Engineer: Which surface of the target does the binder cover?

Analyst: A patch of strands and neighbouring loops on a nuclear transport factor 2 family protein from Pseudonocardiaceae. The small binder lays its second and third helices across it. Every structure and binding effect here is computed, not measured.

Engineer: The target sequence is MGSLGELAAAHVRRFNEAVRTGDWSTFADGFTEDATVTFTGPPVPAMAGRAAIEAGYRSAPPDDTITALATREAGDQVEVAYAWDKAPGELAGTMTLQVANGLITRLAVRLD

The starting binder is SKERREELRREYEALKKEFKSGEDLERVQERLNVLLRRLPEYEAEEEEEDEEARELWKEIIELMREIKKEKRKRN

Predicted starting complex, target first:
Amino acid sequence: MGSLGELAAAHVRRFNEAVRTGDWSTFADGFTEDATVTFTGPPVPAMAGRAAIEAGYRSAPPDDTITALATREAGDQVEVAYAWDKAPGELAGTMTLQVANGLITRLAVRLD
Amino acid sequence: SKERREELRREYEALKKEFKSGEDLERVQERLNVLLRRLPEYEAEEEEEDEEARELWKEIIELMREIKKEKRKRN
């Protein structure tokens, strides 16, 4: 697994820990200050900036943890296909991460 | 590398046929997960190989979406 793959796995771990604990500030620390999160599928507004990311996830937290089904690095991006742990093995969505200096600059999530 | 991708492509096509026949959707889902995980294990050394792998990845993801929809219909 390349360094982008390791960073994606760390993101999944931070997401799952935040779901378990309710602590979205540690999750948000994985992003750059001006990072963005975008969603395709449900009508979830984009989140611009670390503070908005923390607030967005805290206000509407997911009710499940996730498991990566597969990870693919492509250029400067990494894509993760994942499943909700309540429905193991079933594709929940894909996420694409862009990273700089070990922090996420952009997260694009497609929910299926 | 080319031979490996052709094998993965053939396996994908067989699973697509199994899905269309309406057979064991859980088995097809599990086999697609294995296939999706295997695909990145073989790093592409050329742009053509990388594009072919990206297309297969996208096709597998789309079939997994279709399986999810079909499973929801049956439940």
């Amino acid at each position: 697994m390349g360094s982008l793959g390791e960073l994606a796995a760390a993101h999944v771990r931070r997401f799952n820990e935040a779901v378990r604990t309710g602590d979205w500030s540690t999750f948000a620390d994985g992003f750059t200050e001006d990072a963005t999160v975008t969603f395709t599928g449900p009508p979830v507004p984009a989140m611009a900036g670390r503070a908005a990311i923390e607030a967005g996830y805290r206000s509407a937290p997911p009710d499940d943890t996730i498991t990566a089904l597969a990870t693919r690095e492509a250029g400067d991006q990494v894509e993760v296909a994942y499943a909700w742990d309540k429905a193991p093995g079933e594709l929940a969505g894909t996420m694409t991460l862009q990273v700089a200096n070990g922090l996420i600059t952009r997260l694009a999530v497609r929910l299926d | 590398s080319k031979e490996r991708r052709e094998e993965l492509r053939r396996e994908y096509e067989a699973l697509k046929k199994e899905f269309k026949s309406g057979e064991d959707l859980e088995r097809v889902q599990e086999r697609l997960n294995v296939l999706l995980r295997r695909l990145p294990e073989y790093e592409a050394e050329e742009e053509e190989e990388d594009e072919e792998a990206r297309e297969l990845w996208k096709e597998i993801i789309e079939l997994m979406r279709e399986i999810k929809k079909e499973k929801r219909k049956r439940n």

The first trial puts alanine in place of the binder's Pro40. What happens?

Analyst: Predicted affinity increases, and this becomes the baseline. Pro40, in the second helix, rests against the target's Arg72, whereas alanine only grazes its Thr71. That arginine trades a salt bridge with binder Asp50 for one with Glu43. Alanine may help by suiting a helix better than proline does.

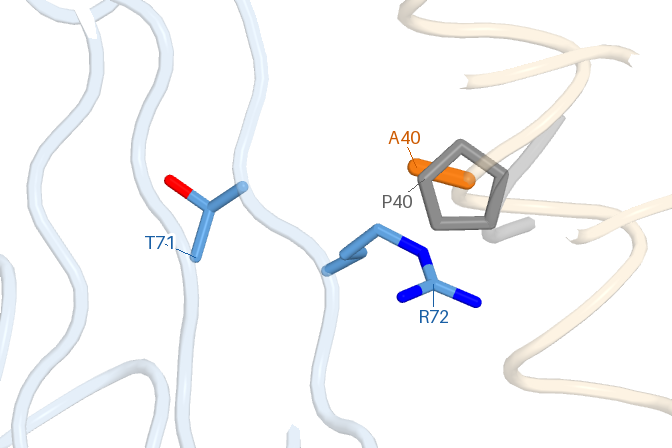
Alanine in place of Pro40 near target Thr71 and Arg72, with the old side chain gray, the new one orange and target residues blue. Only one of the repeated predictions is pictured each time, with dashes for its possible hydrogen bonds; a bond that most other predictions lack is treated as absent in the text.

Engineer: What about histidine in place of Arg54, in the third helix?

Analyst: Predicted affinity is essentially unchanged, so the baseline stays. Histidine keeps the packing against target Arg72 and adds a hydrogen bond to it, without evident benefit.

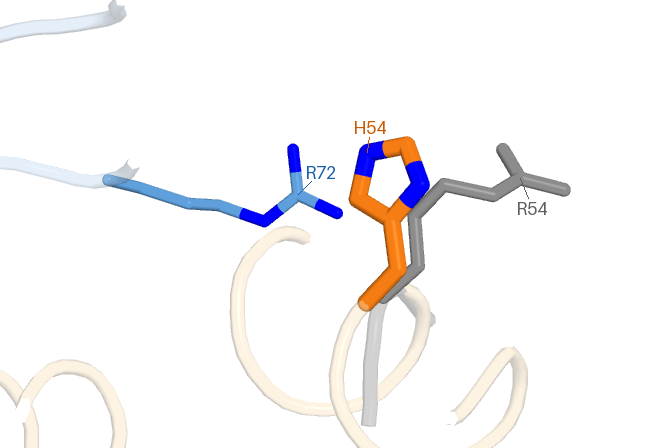
Histidine in place of Arg54, beside target Arg72.

Engineer: And valine in place of Asn33, in the second helix?

Analyst: It ties with the baseline and is not kept. A hydrogen bond to the backbone of target Gly89 gives way to nonpolar contact with target Leu69, apparently an even trade.

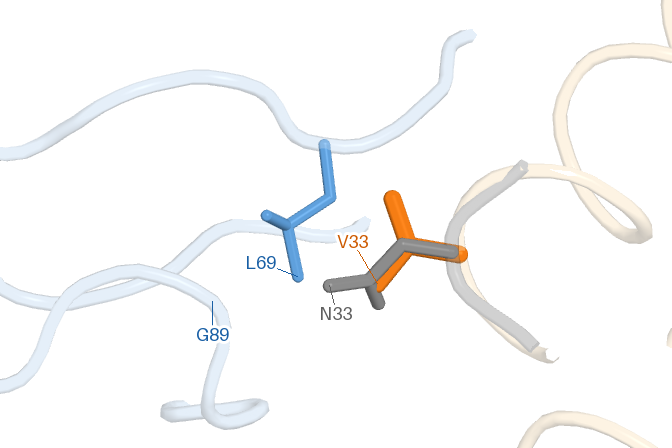
Valine in place of Asn33, with target Leu69 and Gly89.

Engineer: Suppose the binder takes tyrosine in place of Leu36, arginine in place of Lys68 and methionine in place of its own Arg72?

Analyst: That is far inferior by the score, and is dropped. In the baseline, Leu36 touches target Ala70, Lys68 hydrogen-bonds to the backbone of target Leu91 and Asp112, and binder Arg72 pairs with target Glu90. The variant has no reliable predicted placement, so its contacts cannot identify a culprit.

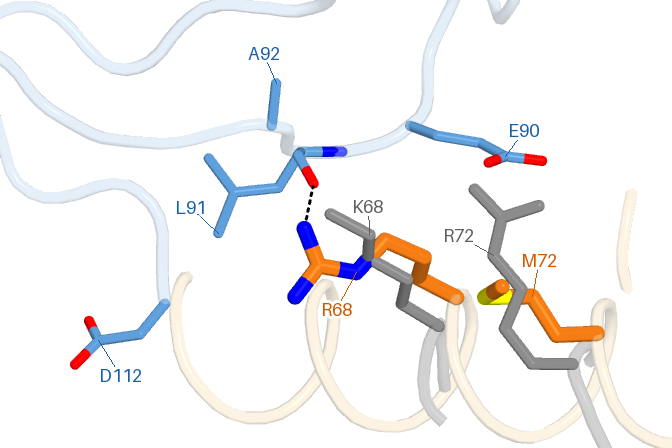
Arginine in place of Lys68 and methionine in place of binder Arg72, near target Glu90, Leu91 and Asp112.

Engineer: How about leucine in place of Gln29, tyrosine in place of Trp57 and phenylalanine in place of Ile61?

Analyst: Predicted affinity decreases sharply, and the baseline stands. Gln29 normally meets the target's Gly89 and Glu90, and Ile61 its Leu91 and Thr94. Trp57 lies across target Ala70 to Arg72 and hydrogen-bonds to Glu79. Disturbing this central packing could be costly, but the variant's position is too uncertain to tell.

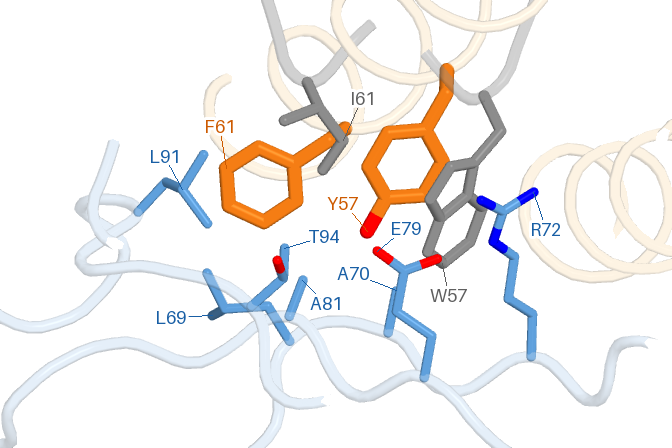
Tyrosine in place of Trp57 and phenylalanine in place of Ile61, with target Ala70, Arg72, Glu79, Leu91 and Thr94.

Engineer: What comes of methionine in place of Glu43, histidine in place of Arg54 and aspartate in place of Lys58?

Analyst: Together they are predicted to stabilize the complex, and all enter the baseline. They converge on the target's Arg72. Met43 packs against it where glutamate formed a salt bridge, His54 hydrogen-bonds to it and touches target Ala74, and Asp58 makes a salt bridge where lysine had no lasting contact. Less positive charge around an arginine plausibly helps, but histidine alone was neutral, and no single change can take the credit.

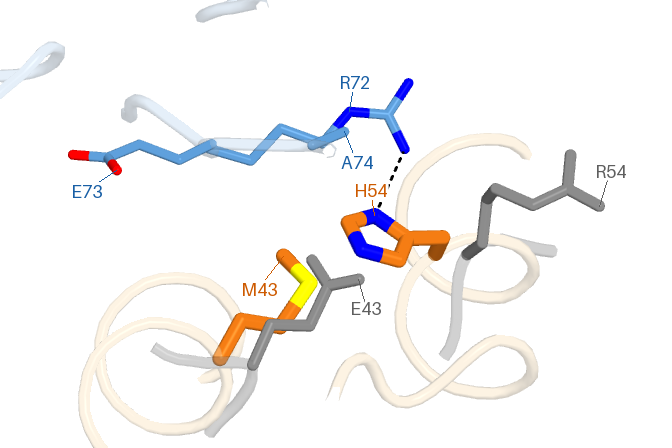
Histidine in place of Arg54 and methionine in place of Glu43, with target Arg72, Glu73 and Ala74.

Engineer: Does phenylalanine in place of Arg65, in the third helix, matter?

Analyst: Predicted affinity barely moves, and the arginine stays. It pairs with target Asp112 but sits near the like-charged Arg110. Phenylalanine gives up both attraction and repulsion and packs more broadly, reaching target Leu91 and Gly93. These effects may cancel.

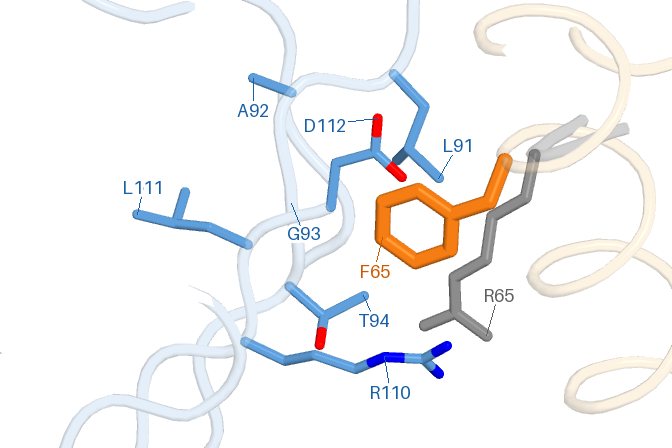
Phenylalanine in place of Arg65, among target Leu91, Gly93, Arg110 and Asp112.

Engineer: And lysine in place of Arg37, in the second helix?

Analyst: The score is level, so the baseline holds. Either positive side chain only brushes target Leu69 and Ala70.

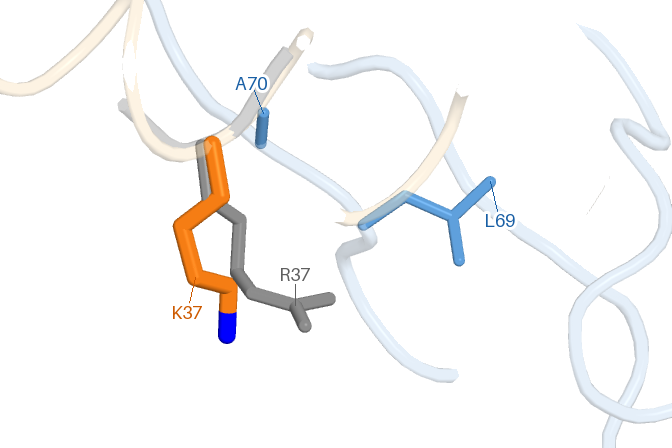
Lysine in place of Arg37, near target Leu69 and Ala70.

Engineer: Now methionine in place of Arg37, phenylalanine in place of Glu49 and valine in place of Ile61?

Analyst: Predicted affinity is about the same, and none is kept. Position 37 stays marginal, and loop position 49 loses its faint contact with target Glu73 to Gly75. The shorter valine scarcely reaches target Leu91 and Thr94, a loosening that this combination tolerates.

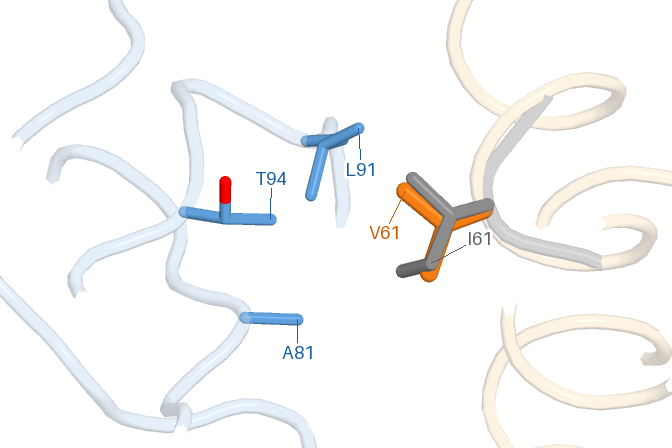
Valine in place of Ile61, with target Ala81, Leu91 and Thr94.

Engineer: What of histidine in place of Ala40, asparagine in place of Glu49 and threonine in place of binder Arg72?

Analyst: The set is predicted to destabilize the complex and is discarded. Histidine gains hydrogen bonds to target Thr71, but Asn49 has no steady partner, threonine loses the salt bridge to target Glu90, and His54 leaves target Ala74. New hydrogen bonds need not mean a net gain.

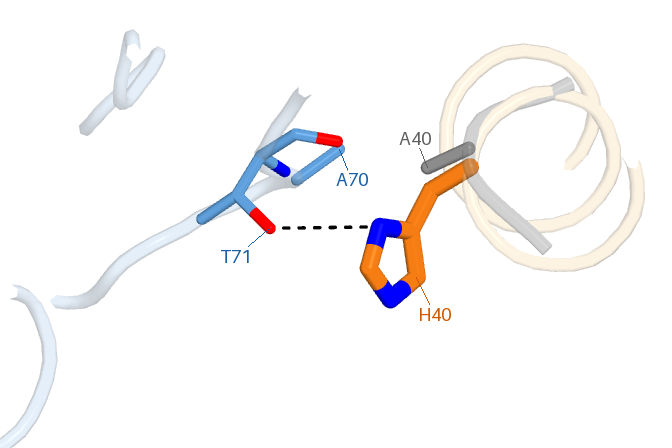
Histidine in place of Ala40, beside target Ala70 and Thr71.

Engineer: Then isoleucine in place of Arg37, valine in place of Met64 and asparagine in place of Arg65?

Analyst: Predicted affinity is lower, so the baseline remains. Ile37 is still peripheral, and valine, like methionine, touches target Leu91. Asparagine reduces the salt bridge with target Asp112 to a hydrogen bond, while binder Lys68 loses contacts with target Glu90 and Asp112. That weakened grip may explain the decline.

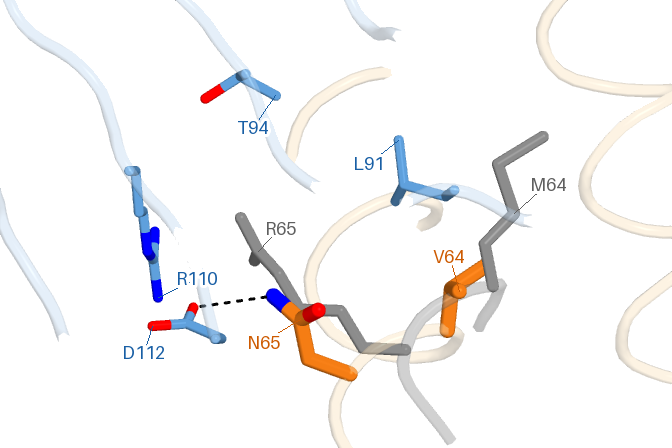
Asparagine in place of Arg65 and valine in place of Met64, with target Leu91, Arg110 and Asp112.

Engineer: How do tyrosine in place of Leu36, isoleucine in place of Glu49 and methionine in place of Ile61 fare?

Analyst: They are inferior by the score and are set aside. Tyrosine reaches beyond target Ala70 to Ala81, but Met61 loses target Leu91, and Ile49 makes no stable contact. Binder Trp57 also parts from target Glu79, perhaps nudged by its altered neighbours.

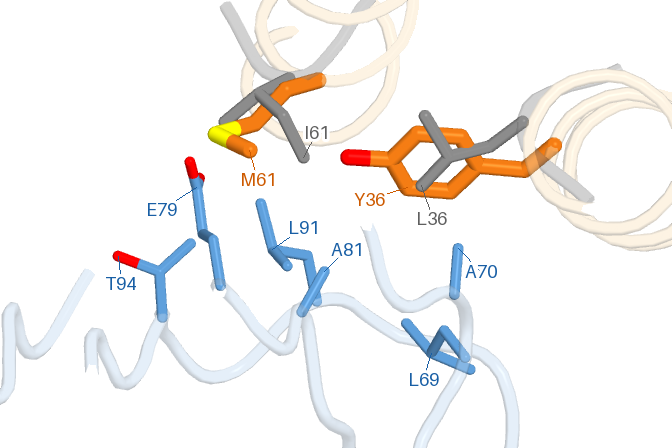
Methionine in place of Ile61 and tyrosine in place of Leu36, with target Ala70, Glu79, Ala81, Leu91 and Thr94.

Engineer: And arginine in place of Gln29, in the second helix?

Analyst: There is no clear shift in predicted affinity, and glutamine stays. Arginine keeps the packing on target Gly89 and Glu90 and adds a hydrogen bond to the Gly89 backbone, but binder Arg72 loses its bridge to Glu90, possibly offsetting that.

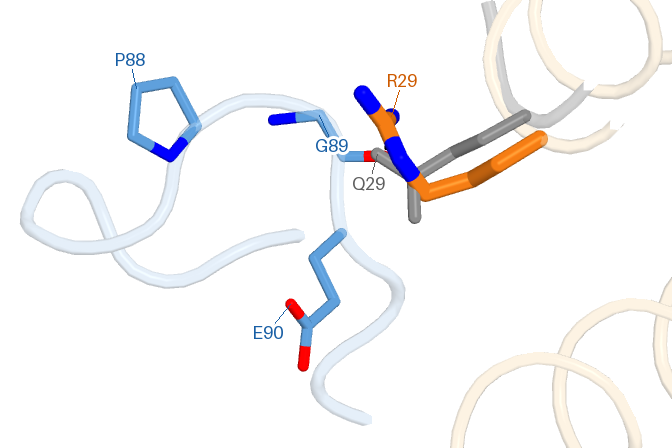
Arginine in place of Gln29, by target Pro88, Gly89 and Glu90.

Engineer: What about leucine in place of Asn33, tryptophan in place of Arg37 and leucine in place of Ile61?

Analyst: Predicted affinity decreases, and all are left behind. Leu33 trades the hydrogen bond to target Gly89 for contact with Leu69, Trp37 hardly engages, and Leu61 loses target Thr94. Contacts with the target's Glu79 and Glu90 also thin out, so the cost may be spread around.

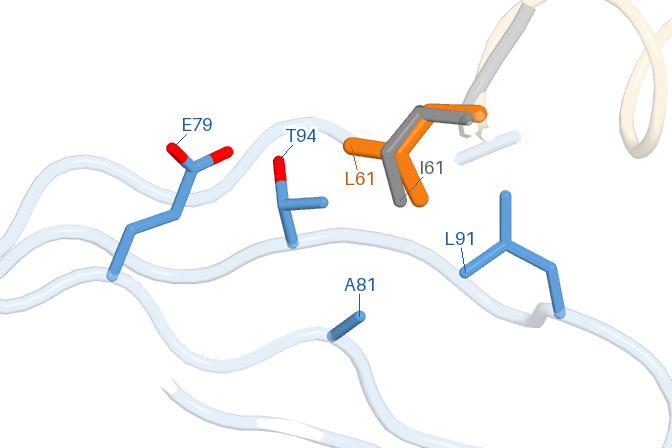
Leucine in place of Ile61, with target Glu79, Ala81, Leu91 and Thr94.

Engineer: And lysine in place of Ala40, by itself?

Analyst: It is predicted to destabilize the complex, so alanine stays. Lysine merely skims target Thr71, and His54 shifts from target Ala74 toward Arg72. A long, positive side chain may be unwelcome near that arginine.

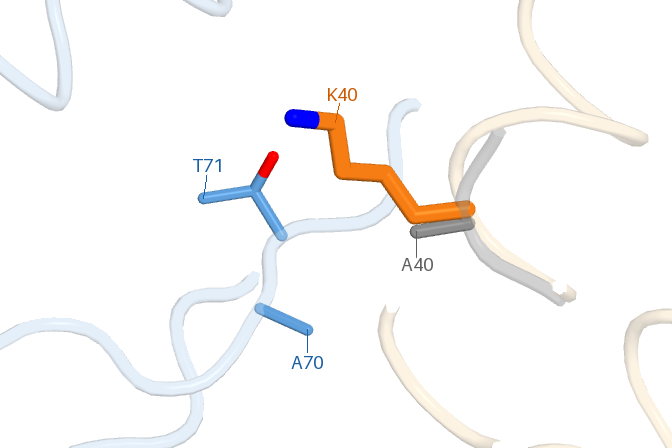
Lysine in place of Ala40, near target Ala70 and Thr71.

Engineer: What does phenylalanine in place of Tyr42 do?

Analyst: The score is much the same, and the baseline is retained. Neither ring, on the second helix, has steady contact with the target, so the hydroxyl seems dispensable.

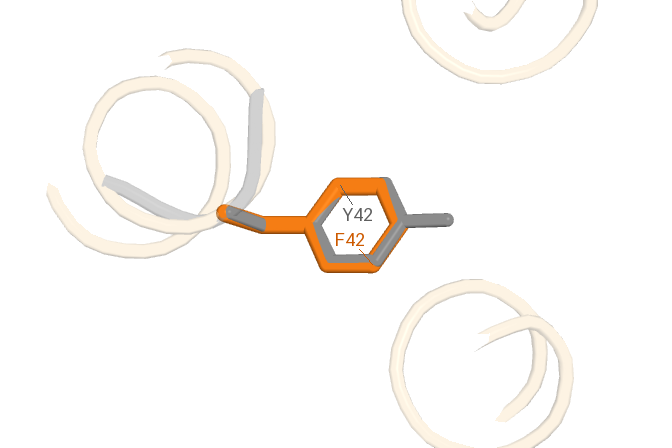
Phenylalanine in place of Tyr42, with no target residue close enough to draw.

Engineer: And isoleucine in place of Met64, in the third helix?

Analyst: Predicted affinity is far lower, and methionine stays. Both touch target Leu91, but binder Gln29, Lys68 and Lys71 lose contacts with target Glu90. Isoleucine branches near the backbone, like the valine tried here earlier, and may seat the helix poorly against that loop.

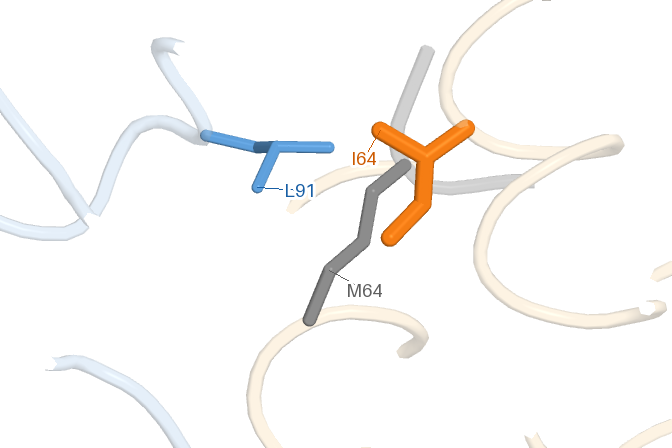
Isoleucine in place of Met64, against target Leu91.

Engineer: How about methionine in place of Asp58?

Analyst: Predicted affinity holds roughly steady, and aspartate is kept. Methionine only grazes target Arg72, losing the salt bridge, and a backbone hydrogen bond from His54 goes too. The bridge therefore seems inessential.

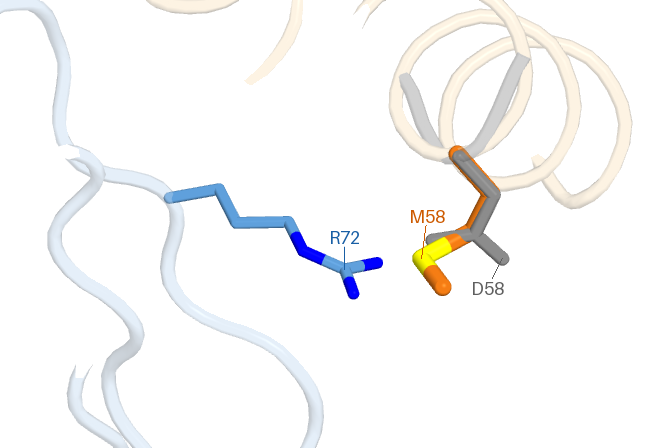
Methionine in place of Asp58, beside target Arg72.

Engineer: Which design is best overall?

Analyst: The one carrying Ala40, Met43, His54 and Asp58. Its predicted affinity is higher than the starting binder's, and its interface is modelled with confidence.

Its sequence is SKERREELRREYEALKKEFKSGEDLERVQERLNVLLRRLAEYMAEEEEEDEEAHELWDEIIELMREIKKEKRKRN

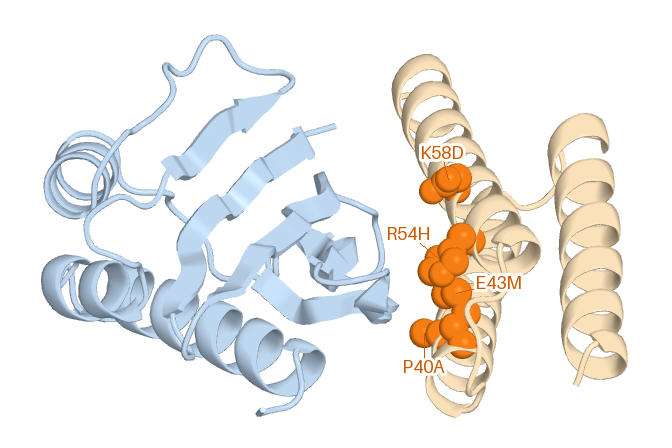
The final complex, with the target pale blue, the binder pale orange and side chains that differ from the start as orange spheres.

Engineer: So what does this target want from a binder?

Analyst: The predictions favor a nonpolar centre with polar edges. Binder Leu36, Trp57, Ile61 and Met64 cover the target's Ala70, Leu91 and Thr94. Flexible, unbranched methionine at 64 has the clearest support, since the others changed only in groups. At one edge, positive Lys68, Lys71 and binder Arg72 meet target Glu90. At the other, target Arg72 is favorably surrounded by Met43, His54 and an acidic or neutral residue at 58, with small alanine at 40.

Positions 29, 33, 37, 42 and 65 tolerate some substitution without predicted gain. The predictions argue against isoleucine at 64, proline or lysine at 40, and altering several central side chains at once.